A protein surface that mixes exposed aromatic rings with charged side chains poses a double problem: a binder must cover the nonpolar patches without stripping water from charges that then find no partner. The target here, an antirepressor protein or possibly one domain of it, presented such a surface, and the binder was a helical miniprotein of 66 residues. All structures and outcomes below were computed rather than measured, so they are plausible but untested predictions.

Target sequence: MAPDQQQVLLIEGYNALAAKVKRLEEEYPIMPRQNQQLNRFRLFRIIDVLGGKDSNAYKNKHVRAKVQRAFAKDYKEFFEVDIYANTPRGSYKKALGFISDWLPSFEVGAEIRELNKKEI

Starting binder sequence: SESQERQLGLLQRMVDNGFEKDPEKGRIALAMLEELRARVAQASPPEARELLREAAERFLDILPPP

Here is the predicted structure of the unmutated complex.
Amino acid sequence: MAPDQQQVLLIEGYNALAAKVKRLEEEYPIMPRQNQQLNRFRLFRIIDVLGGKDSNAYKNKHVRAKVQRAFAKDYKEFFEVDIYANTPRGSYKKALGFISDWLPSFEVGAEIRELNKKEI
Amino acid sequence: SESQERQLGLLQRMVDNGFEKDPEKGRIALAMLEELRARVAQASPPEARELLREAAERFLDILPPP
């Protein structure tokens, strides 16, 4: 095999291995910094769904916990994880999209709207 | 689309409420949001989805600590 052909084969082998390593890394959990950012983004979304920090729904501990549990169930089912920190690293941006687009069920949404109407 | 408006709405509220401690970054974030809206309006659905995900990541990177 000519020396130039040996160099091409070595480069191709390196690139194939590098691609495989990248794929495996995408299956690892998100980095701690990414998990912190997901947690912050989730908090913004939950507050927004409840109507803001000053809303009756947000101030109601029972309804706030209900919304948090509903979100957690939907998120964990969608990403097939038991905990947020186990979100696949390759799914990080998809997780940001999921959070920003999430809505509670019609029934929970109606409960939030009813509580927020009682601003006296 | 309704999905795009929900996602843009959340980013708008982050800009409105998340930068009280750093108004200069808040002004920069608002300018970034205005550019994002223009790009999303001209993008195909797959491009818009990617723009919104990238924007969420960038806004979180500049958001002041709580």
């Amino acid at each position: 095999m000519a020396p130039d052909q040996q160099q091409v084969l070595l480069i191709e082998g390196y690139n194939a291995l590098a691609a495989k390593v990248k794929r495996l890394e995408e299956e690892y959990p998100i980095m701690p910094r990414q998990n912190q950012q997901l947690n912050r983004f989730r908090l913004f979304r939950i507050i927004d769904v409840l109507g803001g920090k000053d809303s009756n729904a947000y101030k109601n501990k029972h309804v706030r916990a209900k919304v948090q549990r509903a979100f957690a169930k939907d998120y964990k089912e969608f990403f097939e994880v038991d905990i947020y920190a186990n979100t696949p690293r390759g799914s990080y941006k998809k997780a940001l999209g999921f959070i920003s687009d999430w809505l509670p069920s019609f029934e929970v949404g109606a409960e939030i709207r009813e509580l927020n109407k009682k601003e006296i | 689309s309704e999905s795009q408006e929900r996602q843009l709405g959340l980013l708008q509220r982050m800009v409105d409420n998340g930068f009280e401690k750093d108004p200069e970054k808040g002004r920069i974030a608002l300018a970034m949001l205005e550019e994002l809206r223009a790009r999303v309006a001209q993008a195909s659905p797959p491009e818009a989805r990617e723009l919104l995900r990238e924007a969420a990541e960038r806004f979180l990177d500049i958001l002041p600590p709580p």

The site was largely helical, with the target's F41, F44 and L96 lying among R40, R45, D48, K93 and D101. The binder met it with its first helix, its third helix and the loop that followed. Every replacement was made in the binder, and each variant was built on, and compared with, the best design so far.

The first variant, D61E in the third helix, was predicted to destabilize the complex severely. Both acids only grazed the target's Q37. Farther away, the binder's R6 lost its hydrogen bond to the backbone of target D101, and its Q7 switched its hydrogen bond from target S100 to D101. These shifts did not clearly explain so large a penalty.

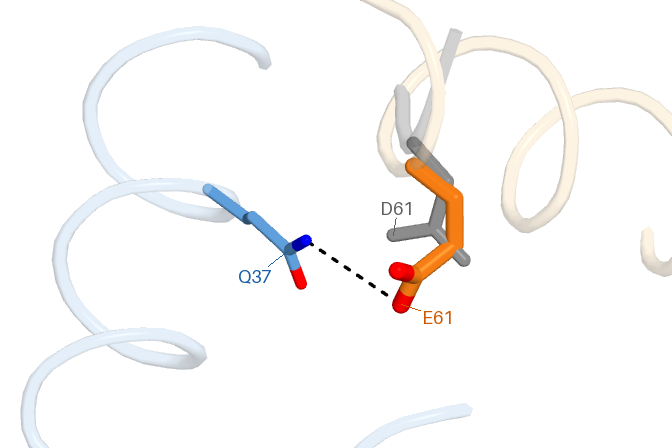
D61E beside Q37, with the old side chain gray, the new one orange and target residues blue, as in all the close-ups. The close-ups each come from a single predicted structure, whose polar contacts are dashed; a bond that most other predictions lack is treated as absent in the text.

S3H/E54V was strongly disfavored by the calculation. S3 had hydrogen-bonded to the target's D101, and E54 had formed a salt bridge with its K93. Valine cannot pair with a charge, and histidine is much bulkier than serine, but the variant could not be placed reliably on the target and neither replacement could be singled out.

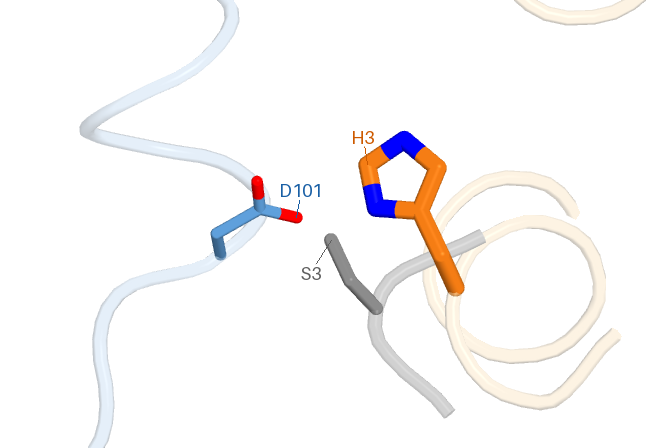
S3H near the target's D101.

With L60F alone, binding was predicted to diminish sharply. This third-helix leucine had rested against the target's Q37 and F41 while its backbone hydrogen-bonded to Q37. No dependable binding mode emerged with phenylalanine, suggesting that a broad, rigid ring fitted this spot poorly.

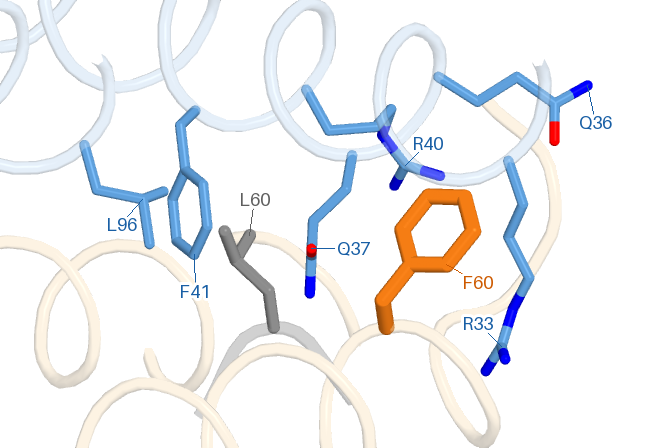
L60F among target residues including Q37, R40, F41 and L96.

The calculation also disfavored E50K/R53E, two charge reversals in the third helix. Position 50 had no lasting contact with the target in either form. R53 had lain along the target's K93 and K94, whereas glutamate reached only K93. The binder's D61 gained a hydrogen bond to target Q37, but its E54 lost the salt bridge to K93, which may have been the greater cost.

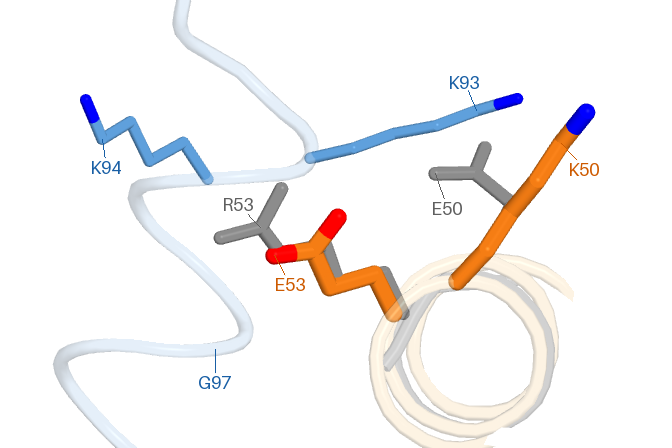
E50K/R53E with the target's K93, K94 and G97.

E54D/A55G, in the same helix, was predicted to stabilize the complex and became the best design so far. The shorter aspartate kept the salt bridge to the target's K93 while giving up the packing against it, and position 55 remained away from the target. The binder's R6 now also leaned on target D101, and the backbone of its L63 hydrogen-bonded to target R40. A small adjustment in how the binder sat may have helped, though the two replacements shared the credit.

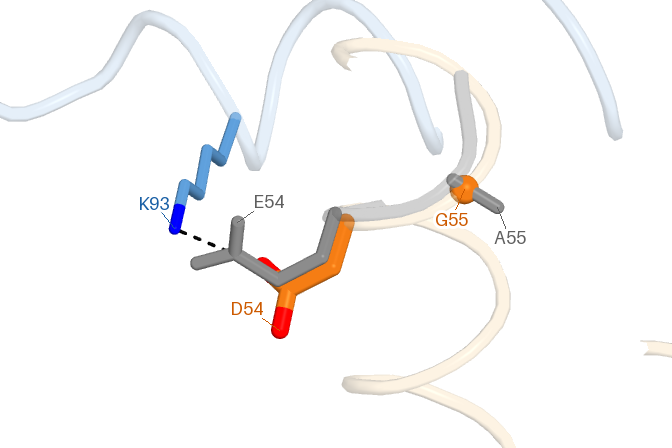
E54D/A55G beside the target's K93.

A large predicted loss of binding followed E57Q/L63Y. E57 had touched the target's Y92 and paired with K93, while L63, in the loop, had covered R40 and F44. The variant had no trustworthy placement. Removing the charge, enlarging the loop residue, or both could have been responsible.

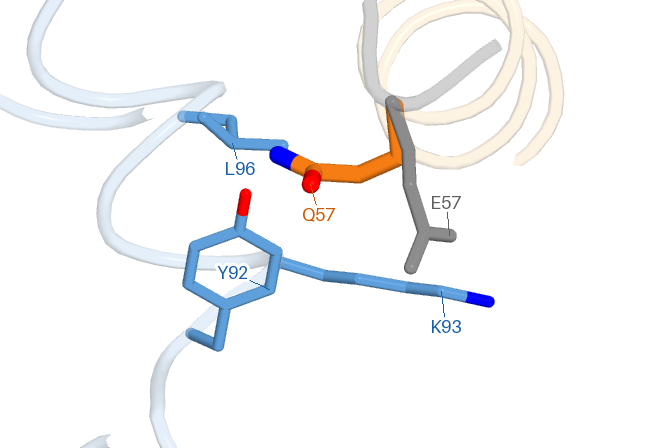
E57Q near the target's Y92, K93 and L96, with the variant laid onto the earlier design's pose.

L10F, in the first helix, was predicted to boost binding, and it was carried forward with E54D/A55G. Phenylalanine touched the same target residues as leucine had: F41, F44, R45, D48 and S100. The larger ring probably filled this space more fully and suited its aromatic neighbors. The gain came even though the binder's Q7 lost its hydrogen bond to S100.

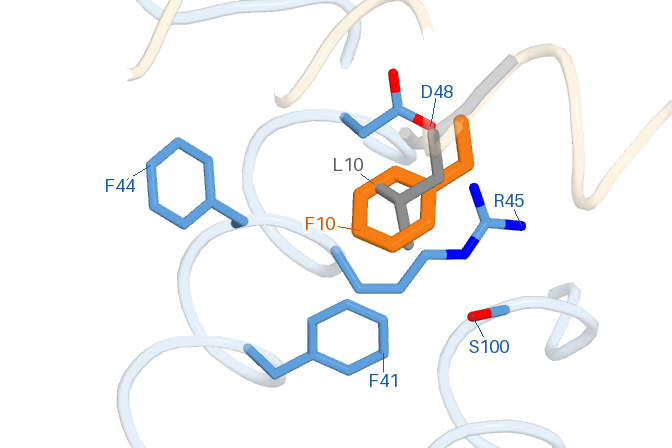
L10F among the target's F41, F44, R45, D48 and S100.

Also in the first helix, R6Q/R13K was predicted to destabilize the complex. Both arginines had sat near the like charge of the target's R45. Glutamine hydrogen-bonded to R45 and the S100 backbone and still touched L103, but it lost the salt bridge and other contacts with D101. Lysine kept the salt bridge to target D48, without the packing. Relieving repulsion apparently did not repay these losses.

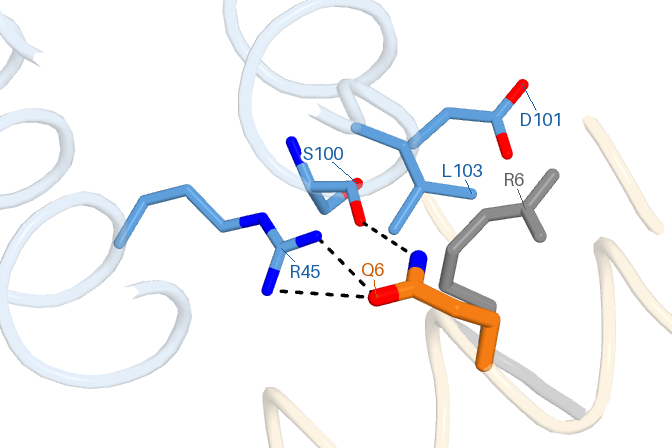
R6Q with the target's R45, S100, D101 and L103.

The calculation weighed heavily against L60F/L63S. The phenylalanine touched the target's Q37, F41 and L96, but the backbone hydrogen bond to Q37 was gone. Serine hydrogen-bonded to target R40 and gave up leucine's nonpolar contact with R40 and F44. Since L60F had been costly by itself, the serine's share was uncertain.

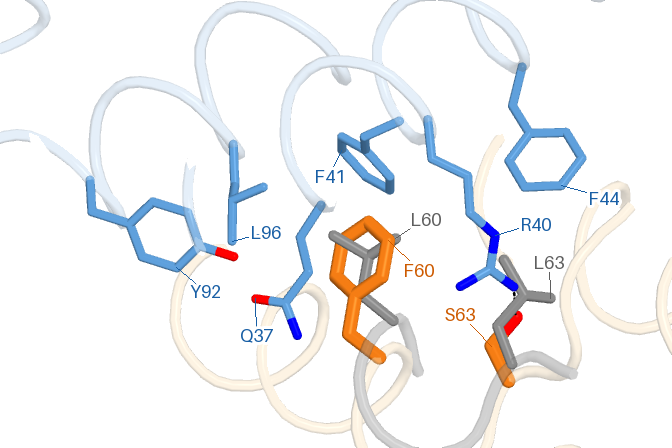
L60F/L63S with target residues including Q37, R40, F41, F44 and L96.

R13M left predicted binding essentially unchanged and was not kept. Methionine gave up the salt bridge to the target's D48, but it removed a positive charge near R45 and lay against F44 and D48. These effects may have canceled. The binder's E57 also slipped off target L96, which it had come to touch in the best design so far.

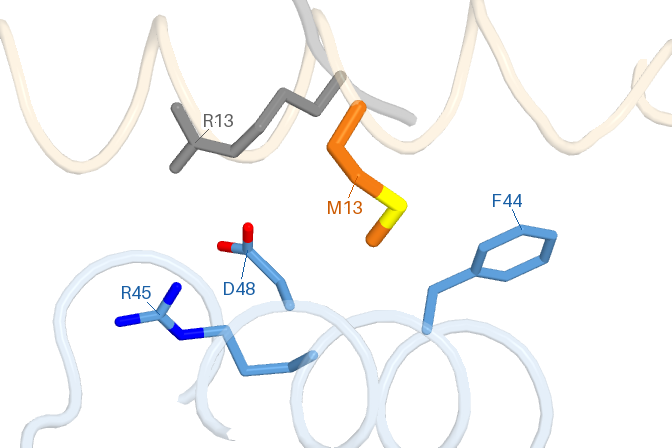
R13M beside the target's F44, R45 and D48.

The calculation was similarly indifferent to R53Q/F59L, so the best design so far stood. Glutamine kept contact with the target's K93 but not K94, and neither residue at position 59 engaged the target steadily. The contact with K94 thus appeared dispensable.

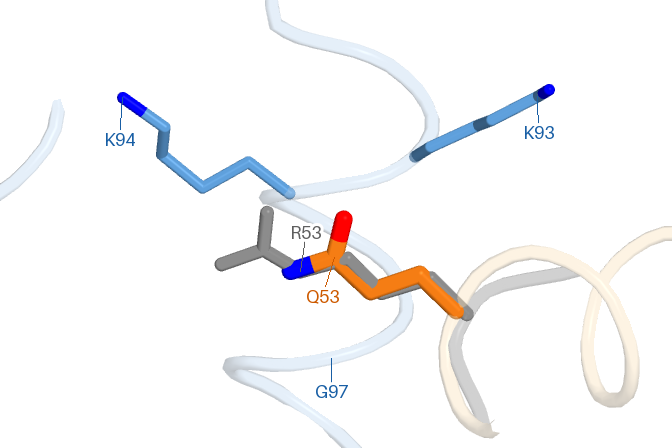
R53Q near the target's K93, K94 and G97.

S3Y/F10E was predicted to diminish binding drastically, and the model found no convincing arrangement for the complex. Tyrosine replaced the small serine that had bonded to the target's D101. Glutamate put a charge where a ring had met target F41 and F44, close to the acidic D48. Burying that charge was a likely cause, although it was not tested separately.

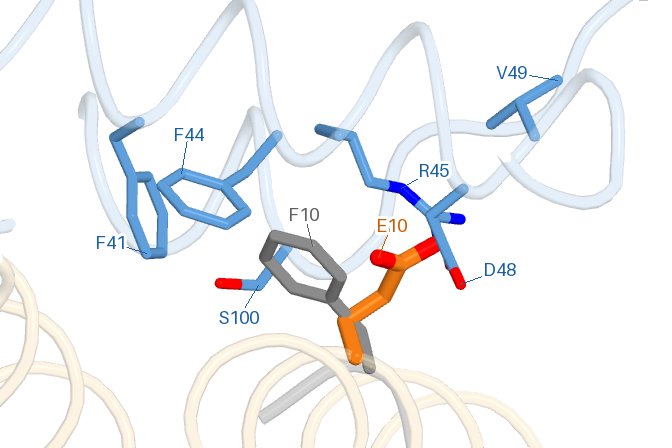
F10E among target residues including F41, F44, R45 and D48, with the variant laid onto the earlier design's pose.

For L60M, the predicted stability of the complex hardly moved, and leucine was retained. Methionine preserved both the backbone hydrogen bond to the target's Q37 and the contacts with Q37 and F41. Elsewhere, the binder's Q7 regained its bond to target S100 and its E57 left target L96. A flexible nonpolar chain could presumably adapt to the space as a ring could not.

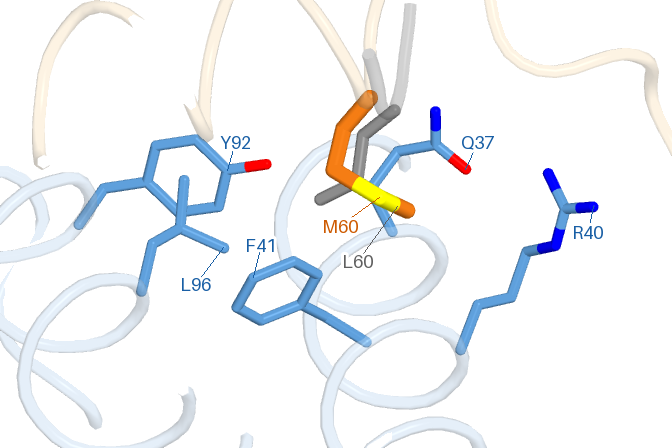
L60M with target residues including Q37, F41 and L96.

A56L/P64S was predicted to destabilize the complex greatly. A56, in the third helix, had fitted against the target's F41 and L96, and leucine reached S100 as well. In the loop, serine bonded to target Q37, but the backbone hydrogen bond from position 64 to R40 disappeared, as did the contact of the binder's L63 with R40. Crowding at 56 or a looser loop without proline could each have contributed.

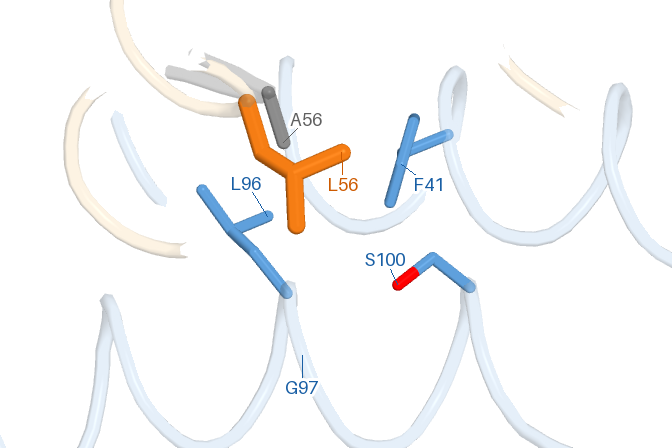
A56L against the target's F41, L96, G97 and S100.

R53K/L60F was strongly disfavored. Lysine touched the target's K93 but no longer K94. The phenylalanine lay against target Q37 and R40, having lost both F41 and the backbone hydrogen bond, and the binder's L63 came away from R40. Given its earlier effect alone, L60F was the likelier cause.

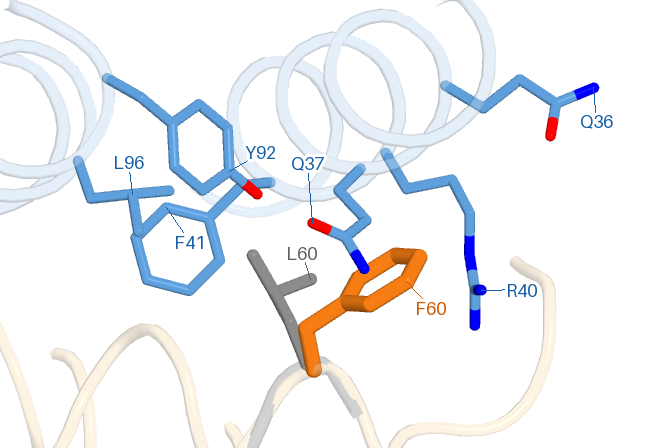
L60F with target residues including Q37, R40, F41 and Y92.

R13N/R53E made no appreciable difference to predicted binding and was set aside. Asparagine exchanged the salt bridge with the target's D48 for a hydrogen bond, and glutamate again touched only K93. The earlier penalty for E50K/R53E therefore may have come from E50K, or from the different sequence in which that pair was made.

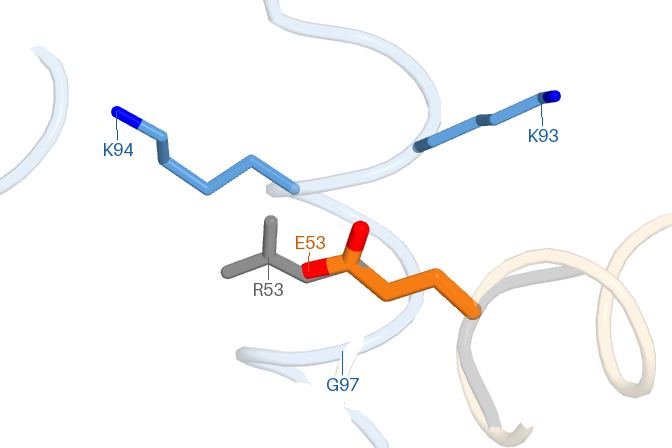
R53E near the target's K93, K94 and G97.

Predicted binding fell steeply with E57S/L60H. Serine still touched the target's K93 but lost the salt bridge and the contacts with Y92 and L96. Histidine hydrogen-bonded to target Y92 and touched Q37 and L96, while losing F41 and the backbone bond to Q37. The loop shifted too: the binder's P64 lost its bond to target R40, and its P66 settled against R40 and L43. The new contacts evidently did not make up for the old.

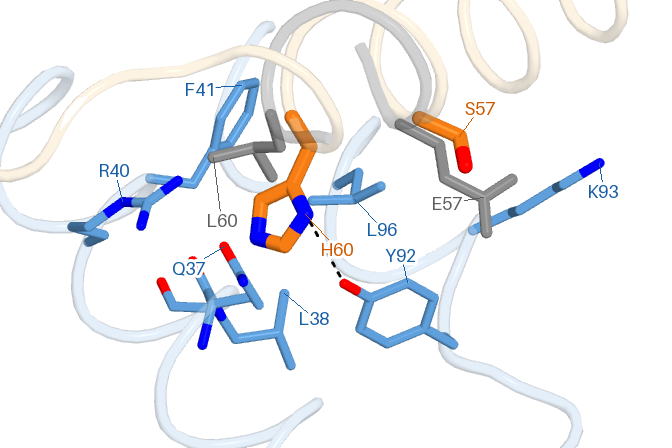
E57S/L60H with target residues including Q37, F41, Y92, K93 and L96.

L60K/L63K was predicted to destabilize the complex profoundly, and its position on the target remained uncertain. The leucines had covered the target's F41 and F44. Lysines would bring positive charge to that nonpolar surface and close to target R40, probably adding repulsion to the cost of shedding water.

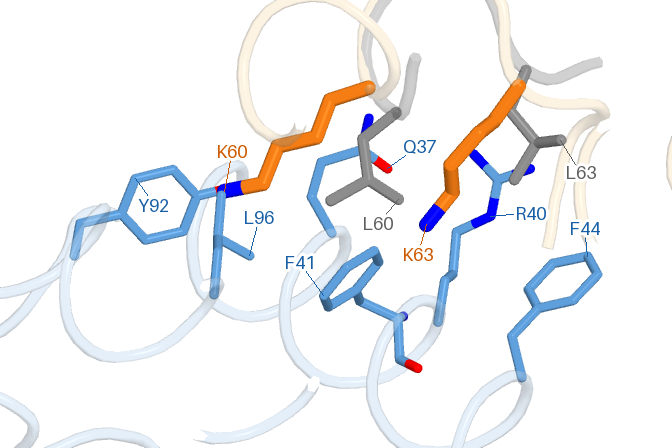
L60K/L63K near the target's Q37, R40, F41 and F44, with the variant laid onto the earlier design's pose.

The best design overall carried L10F/E54D/A55G. It was predicted to bind far better than the starting design, and its interface was modelled with confidence.

Final binder sequence: SESQERQLGFLQRMVDNGFEKDPEKGRIALAMLEELRARVAQASPPEARELLRDGAERFLDILPPP

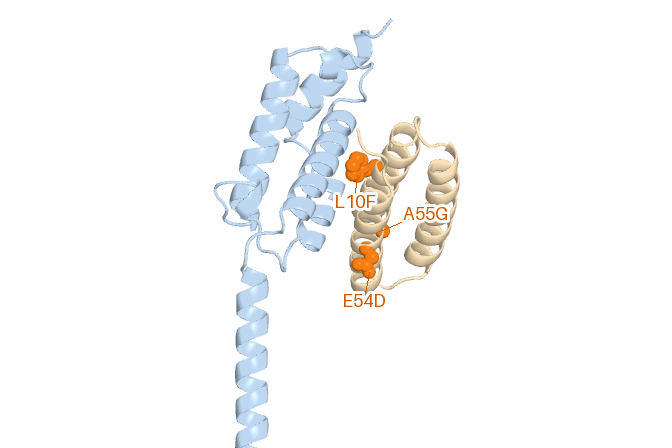
The final complex, with the target pale blue, the binder pale orange and side chains that differ from the start shown as orange spheres.

Taken together, the predictions favored nonpolar cover for the target's F41 and F44, with a different shape at each binder position. Position 10 did better with an aromatic ring than with leucine, whereas position 60 suited leucine or methionine, which kept the backbone hydrogen bond to target Q37. The binder's L11 and M14 added to this cover but were never varied. Paired replacements suggested, less firmly, keeping alanine at 56, leucine at 63 and proline at 64.

Around that core, the favored design had a small serine at 3 and arginine at 6 facing target D101, with aspartate at 54 and glutamate at 57 facing target K93. Positions 13 and 53 tolerated quite different side chains. The predictions argued against phenylalanine at 60 and glutamate at 61 and, from paired replacements only, against charges at 10, 60 or 63 and the loss of the acids beside K93.